Biochemist: The target is an ATP-cone domain-containing protein from Culicoidibacter larvae, and what we have may be only one domain of it. Target sequence: MSLTVYYHEVIKRDGLRERFDVIKIVNAIQKAAWATGTELDYEVVQQKITAPIERAVTERAMQVEEIQDMVEVALMQEYPKVAKAYILYRDTRNRERAKREAAREQNR
The binder is a nanobody, numbered straight along its chain rather than by an antibody scheme. Starting design: QVQLQESGGGLVQAGGSLRLSCAASGSNIRLSIVTWYRQAPGKQREWVATMIGPKYTRYASSVEGRFTLSRDNAKNTVYLQMNSLKPEDTAVYYCNLEKLNNEYWGQGTQVTVSS

Predicted structure:
């Protein structure tokens, strides 16, 4: 029997805070696994990837990028091909976001 | 060709229970993302609960503690057990399945909770 309290916040890129929800991380990992044809072992995912992150967020508020870095490190240890897909997808999303922000700033 | 069929809806008194089913064909639910949404007349579709694989479930705050997701891999079916039903739970309930960057929807099943 385990009581888990997840009431710490994630600091988003725009500075806004929201409640941490591990399911967003698991969603992204599953999608990366599909991209590589990898079948995940959810015991490994829980024990090696999501549980350490859940513990970290109970200790302090964390930036979204810090959490993403932790996911990438843990995935590289357990599922290197999935980690590559995860990192490439994150990088693609970051570049697209930067383009949208640059375009918005050029429009007065 | 993936198809989802929701069932188990109906009319029930407040405080009662229903179990919704989302039966999938053409795709395996074992390593999928299954989400229930609901939509009451005149309102936007609302997230209810999500299941990712065998271990990760999350519930909207309005239903947490009352609704429980489960699945039967042999029947390729996800269940939403709805207990302590309230009139505000009245809605059409939709099952959504995501797999391999594709998204599939069922036709919905009506749940009506009378006071």
């Amino acid at each position: 029997m385990s009581l888990t309290v997840y009431y710490h916040e994630v600091i988003k890129r725009d500075g806004l805070r929201e409640r941490f929800d591990v399911i967003k991380i698991v969603n992204a990992i599953q999608k990366a696994a599909w991209a590589t044809g990898t079948e995940l072992d959810y015991e490994v995912v829980q024990q090696k990837i999501t549980a350490p992150i859940e513990r970290a967020v109970t200790e302090r508020a964390m930036q979204v990028e810090e959490i993403q870095d932790m996911v990438e490190v843990a995935l590289m240890q357990e599922y290197p091909k999935v980690a590559k897909a995860y990192i490439l997808y994150r990088d693609t999303r970051n570049r697209e976001r930067a383009k949208r922000e640059a375009a918005r700033e050029q429009n007065r | 060709q993936v198809q989802l069929q929701e069932s188990g809806g109906g009319l029930v008194q407040a405080g009662g229970s229903l179990r919704l089913s989302c039966a999938a064909s053409g795709s395996n639910i074992r390593l999928s993302i299954v989400t229930w949404y609901r939509q009451a007349p005149g309102k936007q579709r609302e997230w209810v609960a999500t299941m990712i694989g065998p271990k990760y479930t999350r519930y909207a705050s309005s239903v947490e503690g009352r609704f429980t997701l489960s699945r039967d891999n042999a029947k390729n079916t996800v269940y939403l057990q709805m207990n302590s039903l309230k009139p505000e739970d009245t809605a059409v309930y939709y099952c959504n399945l995501e797999k391999l960057n594709n998204e599939y929807w069922g036709q919905g099943t009506q749940v009506t909770v009378s006071s």
What does the site look like?

Structural biologist: It is mostly helical. On the target, I23, V26 and N27 line one helix, with Q30, K31 and W34 further along it. Y42, V45, Q46 and T50 come from a second helix, and the loop residues E39 and L40 lie between the two. D21 sits in a loop at the near end. So the surface offers greasy patches, a large exposed tryptophan, and charges of both signs.

On the binder, I52 and Y56 of CDR2 cover much of the helical surface, while I33, K99 and L100 pack on W34. Salt bridges surround this core: R30 to E39, K55 to E43, R58 to D21, and E98 to K31. Every structure and every ranking here comes from computation; no experiment stands behind them, and whether any of these designs binds is unknown.

Biochemist: Trial 1 makes two CDR3 mutations in the starting design, E98I and K99R. How does the pair fare?

Structural biologist: It scores below the starting design, which remains the working design. E98 had formed a salt bridge with the target's K31, and K99 had packed on W34. The model gives no trustworthy placement for the new side chains, so their contacts can't be read. A likely factor is that isoleucine has no charge to offer K31, but the two mutations can't be separated.

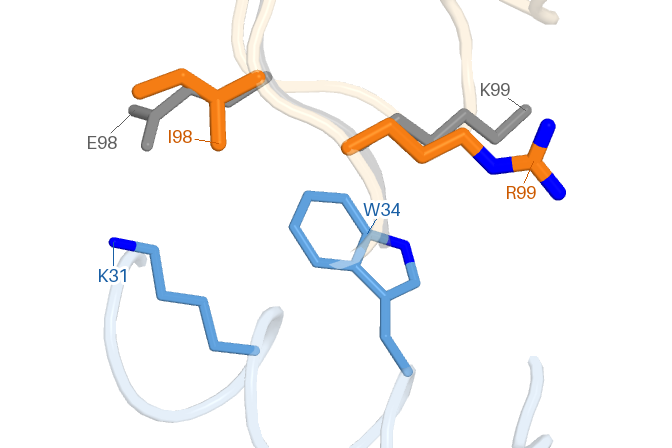
E98I and K99R laid onto the earlier design's pose, near the target's K31 and W34, with old side chains in gray, new ones in orange and target residues in blue. Throughout, dashed lines are the polar contacts of just the one model drawn; only those that persist from model to model count as bonds in the text.

Biochemist: Trial 2 pairs L31Y in CDR1 with N101D in CDR3. What changes?

Structural biologist: This variant scores above the start and becomes the working design. L31 packed on the target's E39 and Y42, and its backbone hydrogen-bonded to W34. Y31 keeps all of that and adds a hydrogen bond to E39. D101 makes no steady contact, just as N101 made almost none, and R30 loses its salt bridge with E39. The gain probably owes something to tyrosine being both aromatic and polar, though N101D came along with it.

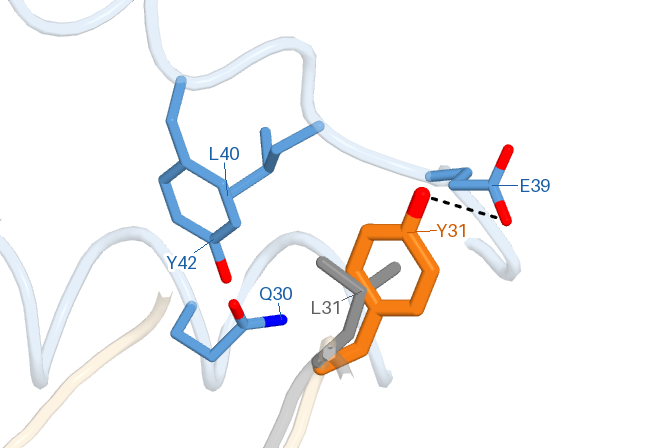
L31Y beside the target's Q30, E39, L40 and Y42.

Biochemist: Trial 3 turns to CDR2, with I52F and K55L. Both new side chains are hydrophobic. Does the site take them?

Structural biologist: The pair falls far below the working design, which stands. I52 had been packed among the target's I23, V26, N27 and Y42. K55 had lain against Y42, E43 and Q46, with a salt bridge to E43 and a hydrogen bond to Q46. The new interface isn't modelled with any confidence, so there are no replacement contacts to trust. Phenylalanine may be too bulky for the space isoleucine fills, but the loss of K55's charge could matter as well.

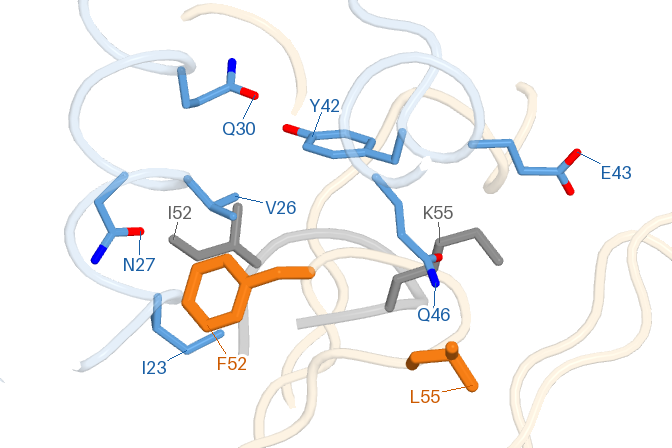
I52F and K55L near the target's I23, V26, N27, Q30, Y42, E43 and Q46.

Biochemist: Trial 4 changes four residues: K55S and T57Q in CDR2, E98S and L100K in CDR3. What becomes of the interface?

Structural biologist: It is expected to be a weaker binder than the working design, which is kept. S55 reaches nothing steadily, so the contacts with Y42, E43 and Q46 are gone. S98 keeps only a hydrogen bond to K31 in place of the salt bridge. L100 had packed on W34, and K100 hardly meets it. Q57 adds nothing. The whole pose shifts too, and Y31 loses its backbone hydrogen bond to W34 and its packing on E39 and Y42. Swapping a greasy side chain for a charged one against W34 is a plausible contributor, one among four.

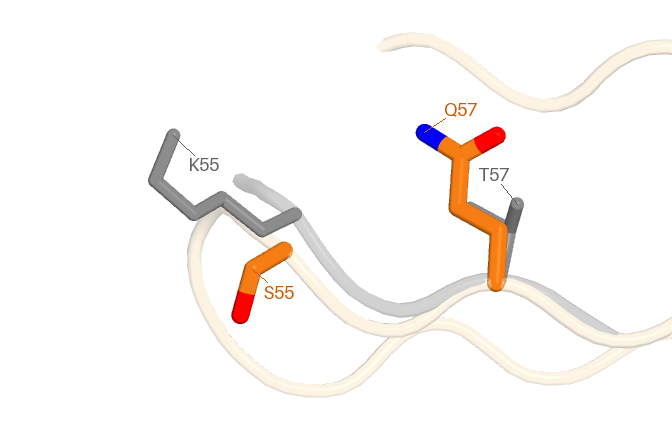
K55S and T57Q, with the old binder laid onto the new pose; no target residue is close enough to be drawn.

Biochemist: Trial 5 stays in CDR3 with two gentler mutations, E98Q and L100V. Glutamine is close to glutamate in size but neutral, and valine is a slightly smaller leucine. Is that close enough?

Structural biologist: The variant scores below the working design, so neither mutation is carried forward. Q98 still hydrogen-bonds to K31, but the salt bridge is gone. V100 still packs on W34. Further off, Y56 loses its packing on V45 and its hydrogen bond to the backbone of Q46. The missing negative charge opposite K31 is the simplest explanation, though the smaller side chain at 100 may share the blame.

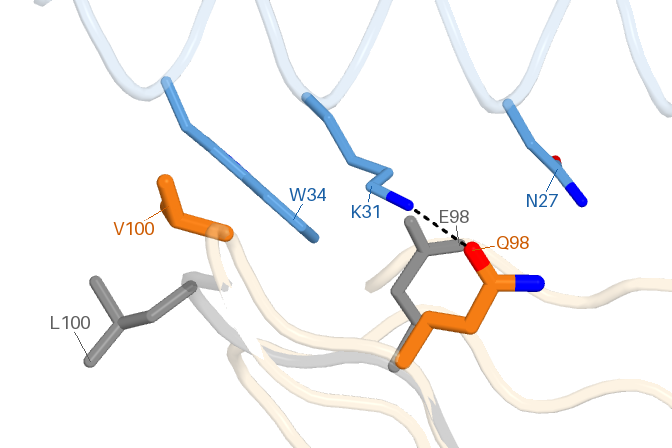
E98Q and L100V, with the old binder laid onto the new pose, near the target's N27, K31 and W34.

Biochemist: Trial 6 has I52L in CDR2 and K99H in CDR3. Leucine has the same atoms as isoleucine in a different arrangement. How much does that matter?

Structural biologist: The pair lands far below the working design, which is unchanged. I52 had packed on I23, V26, N27 and Y42, and K99 on W34; neither replacement is placed with confidence. Leucine is just as greasy as isoleucine, so if position 52 is responsible, shape would be the likelier issue than polarity. K99H may equally be the cause.

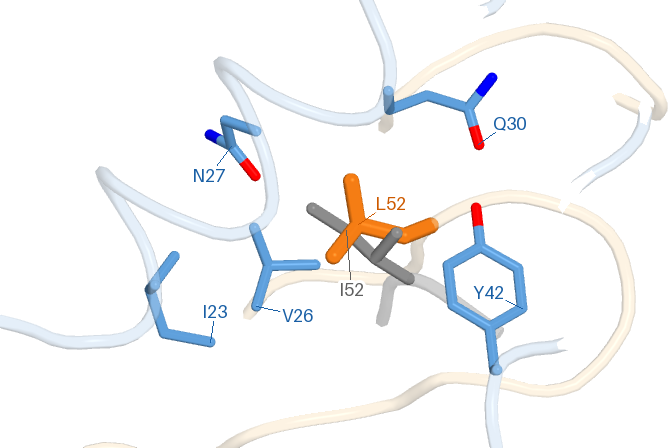
I52L near the target's I23, V26, N27, Q30 and Y42.

Biochemist: Trial 7 combines R58A in CDR2 with L100Y in CDR3. One removes a charge, the other adds an aromatic ring. What is the result?

Structural biologist: It scores above the working design and replaces it. R58 had a salt bridge with the target's D21 and packed on D21 and I23; A58 keeps only the packing on I23. Y100 packs on W34, as L100 did. Y56 gains V22 but gives up I23, and Y31's backbone loses its hydrogen bond to W34. An aromatic ring against tryptophan is a reasonable source of the gain, but the contacts don't show which mutation earned it.

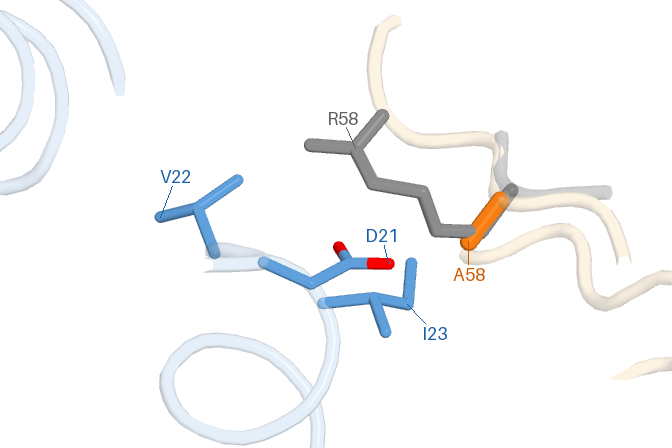
R58A near the target's D21, V22 and I23.

Biochemist: Trial 8 makes four mutations: Y31E in CDR1, I52W and P54T in CDR2, and K99R in CDR3. What do they do together?

Structural biologist: They drop the design far below the working one, which stays. E31 loses the hydrogen bond and packing that Y31 had with E39. W52 packs on L3, I23, V26 and Y42 and hydrogen-bonds to N27, so it makes plenty of contact, but in a shifted pose. T54 no longer reaches Y42, R99 only grazes W34, and K55 loses its packing on Y42 and E43. Placing a negative side chain near the target's own E39 is probably unhelpful, though no single mutation can be blamed.

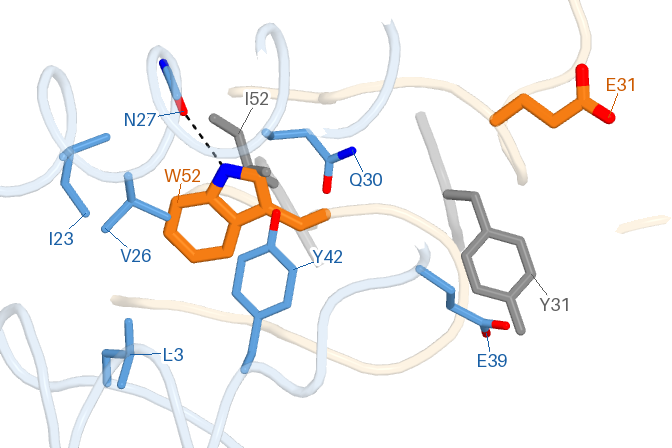
I52W and Y31E near the target's L3, I23, V26, N27, Q30, E39 and Y42.

Biochemist: Trial 9 has S32A in CDR1 and K55I in CDR2. The second gives up a charge near E43. Is there a price?

Structural biologist: None that the predictions can see: the variant scores level with the working design and is not adopted. K55 had packed on Y42, E43 and Q46, with a salt bridge to E43 and a hydrogen bond to Q46. I55 keeps only the packing on Y42 and Q46. Position 32 lightly touches W34 either way. Greasy contact may make up for the lost polar ones here.

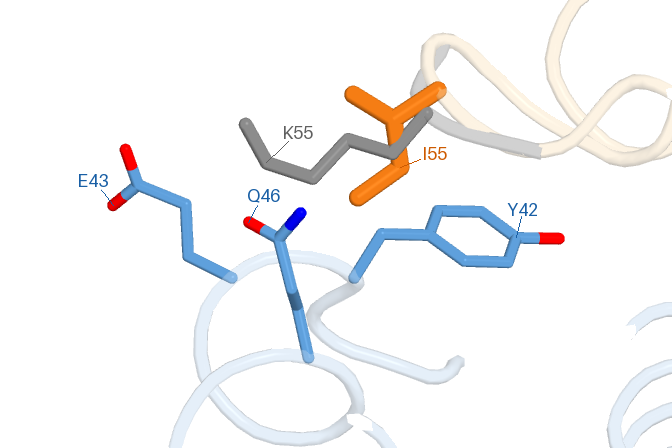
K55I near the target's Y42, E43 and Q46.

Biochemist: Trial 10 is broader: I33Y in CDR1, Y56T in CDR2, and E98W with K99Y in CDR3. Does adding so many aromatics near W34 pay?

Structural biologist: This one ranks far below the working design, which remains. I33 had packed on Q30 and W34, E98 had bridged to K31, and K99 had packed on W34. Y56 had the widest reach, touching V22, V26, Y42, V45, Q46 and T50 and hydrogen-bonding to T50 and the backbone of Q46. None of the four new side chains gets a reliable position. Threonine is far too small to cover what Y56 covered, which is one likely loss among several.

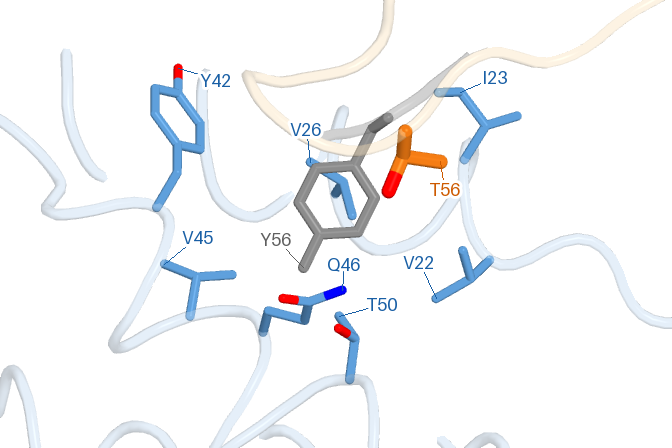
Y56T laid onto the earlier design's pose, near the target's V22, I23, V26, Y42, V45, Q46 and T50.

Biochemist: Trial 11 also has four: N28S and V34M in CDR1, A58S in CDR2, and N102I in CDR3. Which of them meet the target?

Structural biologist: The set scores above the working design and takes its place. Only position 58 touches the target: A58 packed on I23, and S58 does the same while adding a hydrogen bond to D21. Positions 28, 34 and 102 make no steady contact before or after. Elsewhere, Y31's backbone regains its hydrogen bond to W34, Y56 regains I23, and E98 now packs on W34, while K55 loses Y42. A small polar side chain suits a spot beside an acid, but the other three could be helping indirectly.

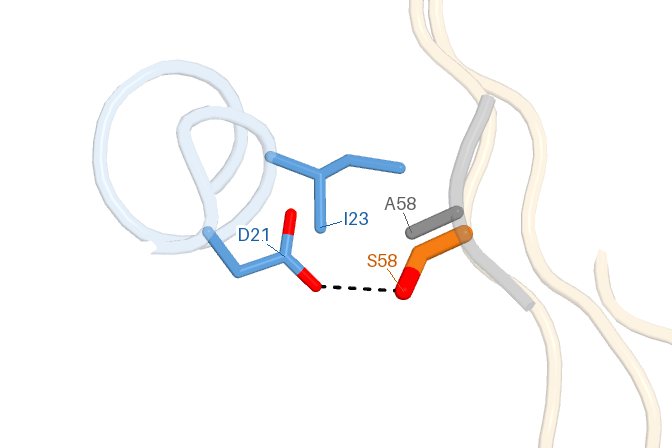
A58S near the target's D21 and I23.

Biochemist: Trial 12 takes Y31W and I33V in CDR1, G53V in CDR2 and K99V in CDR3. How do they compare?

Structural biologist: They are expected to make a much weaker binder, and the working design stays. W31 keeps every contact Y31 had: the backbone hydrogen bond to W34 and the packing on E39 and Y42. V33 still packs on W34 but loses Q30. V53 gains packing on Y42, whereas V99 barely meets W34, and Y56 loses V45 and its hydrogen bond to Q46's backbone. Valine's shorter reach at 99 may contribute, but these contacts don't account for so large a fall.

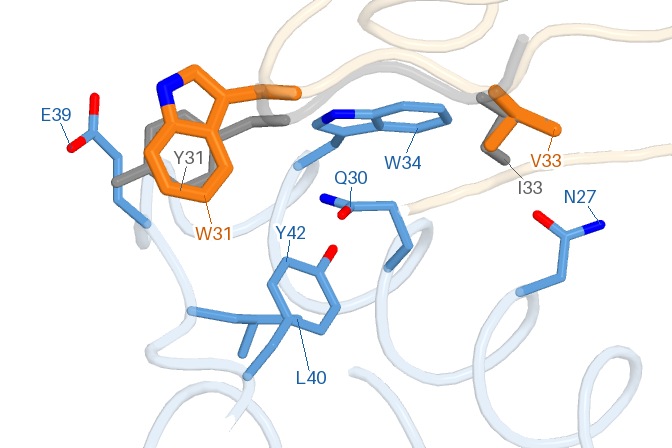
Y31W and I33V near the target's N27, Q30, W34, E39, L40 and Y42.

Biochemist: Trial 13 makes two CDR2 mutations, I52N and P54V. Can a polar side chain work at 52?

Structural biologist: The pair scores far below the working design, which is retained. I52 had packed on I23, V26, N27 and Q30; N52 has just a hydrogen bond to N27. V54 packs on L40 as well as Y42, a little more than P54 did. Y31 gains a hydrogen bond to E39 but loses Y42, and K55 loses its hydrogen bond to Q46. The likeliest reason is that a polar side chain can't replace greasy packing on I23 and V26.

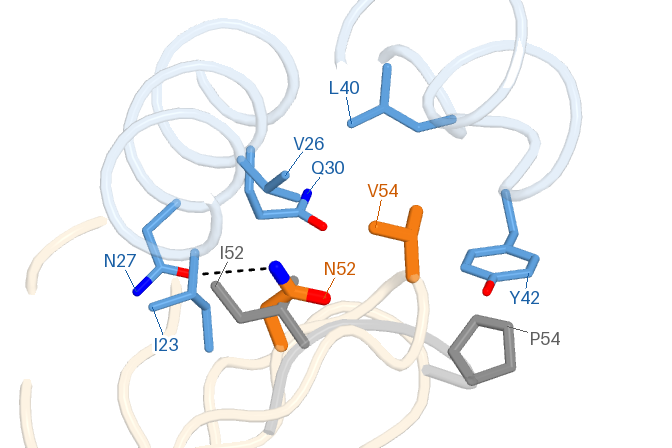
I52N and P54V near the target's I23, V26, N27, Q30, L40 and Y42.

Biochemist: Trial 14 keeps P54V but joins it to I33T in CDR1, with I52 left in place. What happens?

Structural biologist: It scores below the working design, which doesn't change. I33 had packed on Q30 and W34; T33 makes only faint contact with them and with N27. This time V54 has no steady contact, while I52 picks up Y42. Threonine is smaller and more polar than isoleucine, which probably weakens its hold on W34, though P54V may add to the loss.

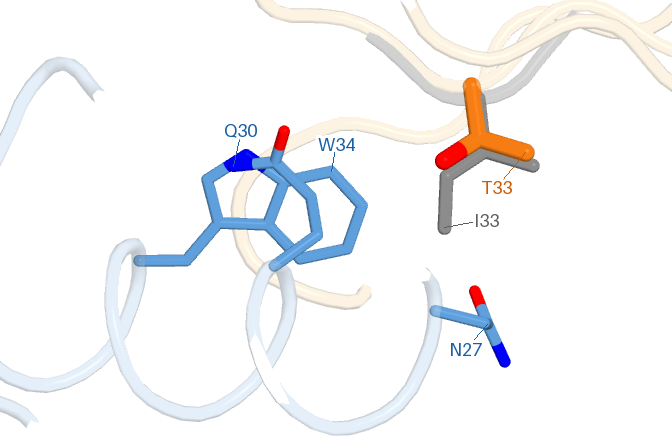
I33T near the target's N27, Q30 and W34.

Biochemist: Trial 15 has Y31N in CDR1 and P54T in CDR2. Can asparagine do tyrosine's job?

Structural biologist: By prediction, about as well: the variant scores level with the working design, which is kept. N31 holds the backbone hydrogen bond to W34 and the packing on E39. It trades Y42 for L40, and its side chain hydrogen-bonds to L40's backbone. T54 loses P54's packing on Y42, but I52 gains it. The new polar contact may offset the lost ring.

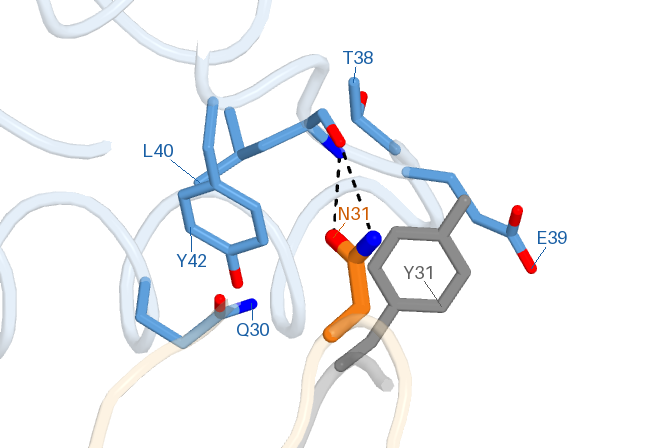
Y31N near the target's Q30, T38, E39, L40 and Y42.

Biochemist: Trial 16 puts two greasy side chains in CDR1, R30I and S32L. Do they find anything to hold?

Structural biologist: No, and the variant scores below the working design, which stands. R30 only brushed Y42, and I30 does the same; S32 and L32 both make slight contact with W34. The one listed loss is K99's packing on W34. That may matter, but the contacts explain little here.

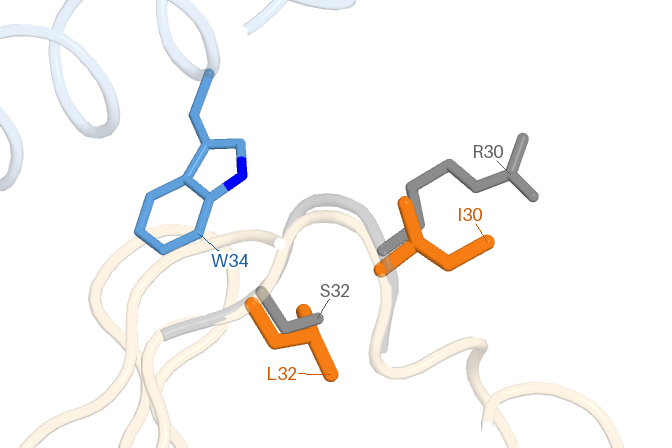
R30I and S32L near the target's W34.

Biochemist: Trial 17 returns to I33T, now with K55Y in CDR2. Does an aromatic at 55 help?

Structural biologist: The pair is expected to be a weaker binder than the working design, which is left as it was. Y55 packs on Y42, E43 and Q46, while K55 had packed on Q46 and hydrogen-bonded to it. T33 again has only faint contact with N27, Q30 and W34. The extra packing at 55 doesn't rescue the design, and the weak hold at 33 is a plausible reason.

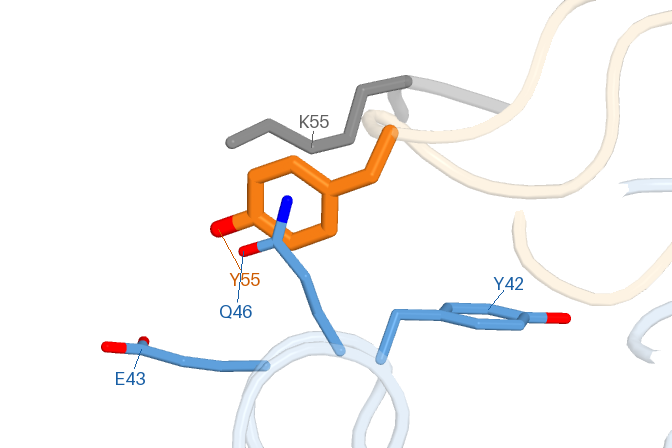
K55Y near the target's Y42, E43 and Q46.

Biochemist: So which design finishes on top, and how does it differ from the start?

Structural biologist: The one from trial 11, which is predicted to be far better than the starting design. It carries N28S, L31Y, V34M, R58S, L100Y, N101D and N102I, and its interface is modelled with confidence. D101, which had no steady contact when it first appeared, now forms a salt bridge with K31. Final design: QVQLQESGGGLVQAGGSLRLSCAASGSSIRYSIMTWYRQAPGKQREWVATMIGPKYTSYASSVEGRFTLSRDNAKNTVYLQMNSLKPEDTAVYYCNLEKYDIEYWGQGTQVTVSS

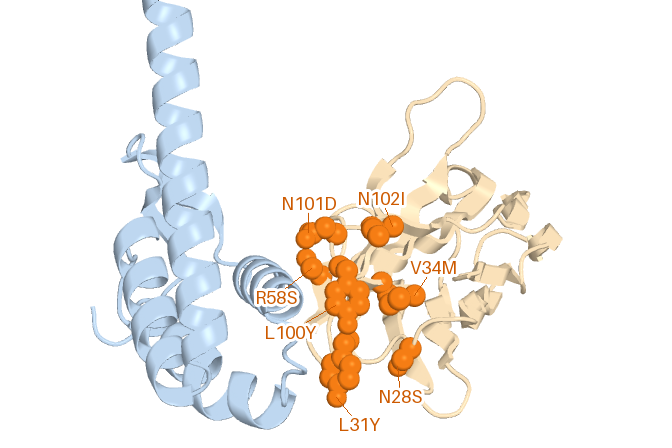
The whole final complex, with the target in pale blue, the binder in pale orange, and the side chains that differ from the start as orange spheres.

Biochemist: What does this target want from a binder?

Structural biologist: The predictions favor a greasy, well-fitted centre with selected polar contacts around it. At 52, keep isoleucine against I23, V26 and N27: phenylalanine, leucine, tryptophan and asparagine all came in designs that fell far behind, though always with other mutations. At 33, isoleucine suits W34, and designs with threonine, valine or tyrosine all scored lower. Y56 spans both helices; its only replacement, threonine, sat in a poor set of four.

Around W34, the predictions favor tyrosine at 100 and lysine at 99, where every substitute came in a lower-scoring design. At 98, keep a negative charge for K31: glutamine and serine kept a hydrogen bond, yet their designs still lost ground.

Biochemist: And where is there more freedom?

Structural biologist: At 31, tyrosine looks good and asparagine comparable, while the designs with glutamate or tryptophan did badly. At 58, a small side chain is enough, and serine can also reach D21; arginine's salt bridge seems dispensable. Position 55 accepts isoleucine in place of lysine, but serine there loses its contacts. Position 54 is unsettled, since its mutations appeared in both level and losing designs.

The things to avoid are polar or misshapen side chains at 52, loss of charge opposite K31, and a negative charge facing E39. Because most mutations came in groups, these are leanings to test one at a time.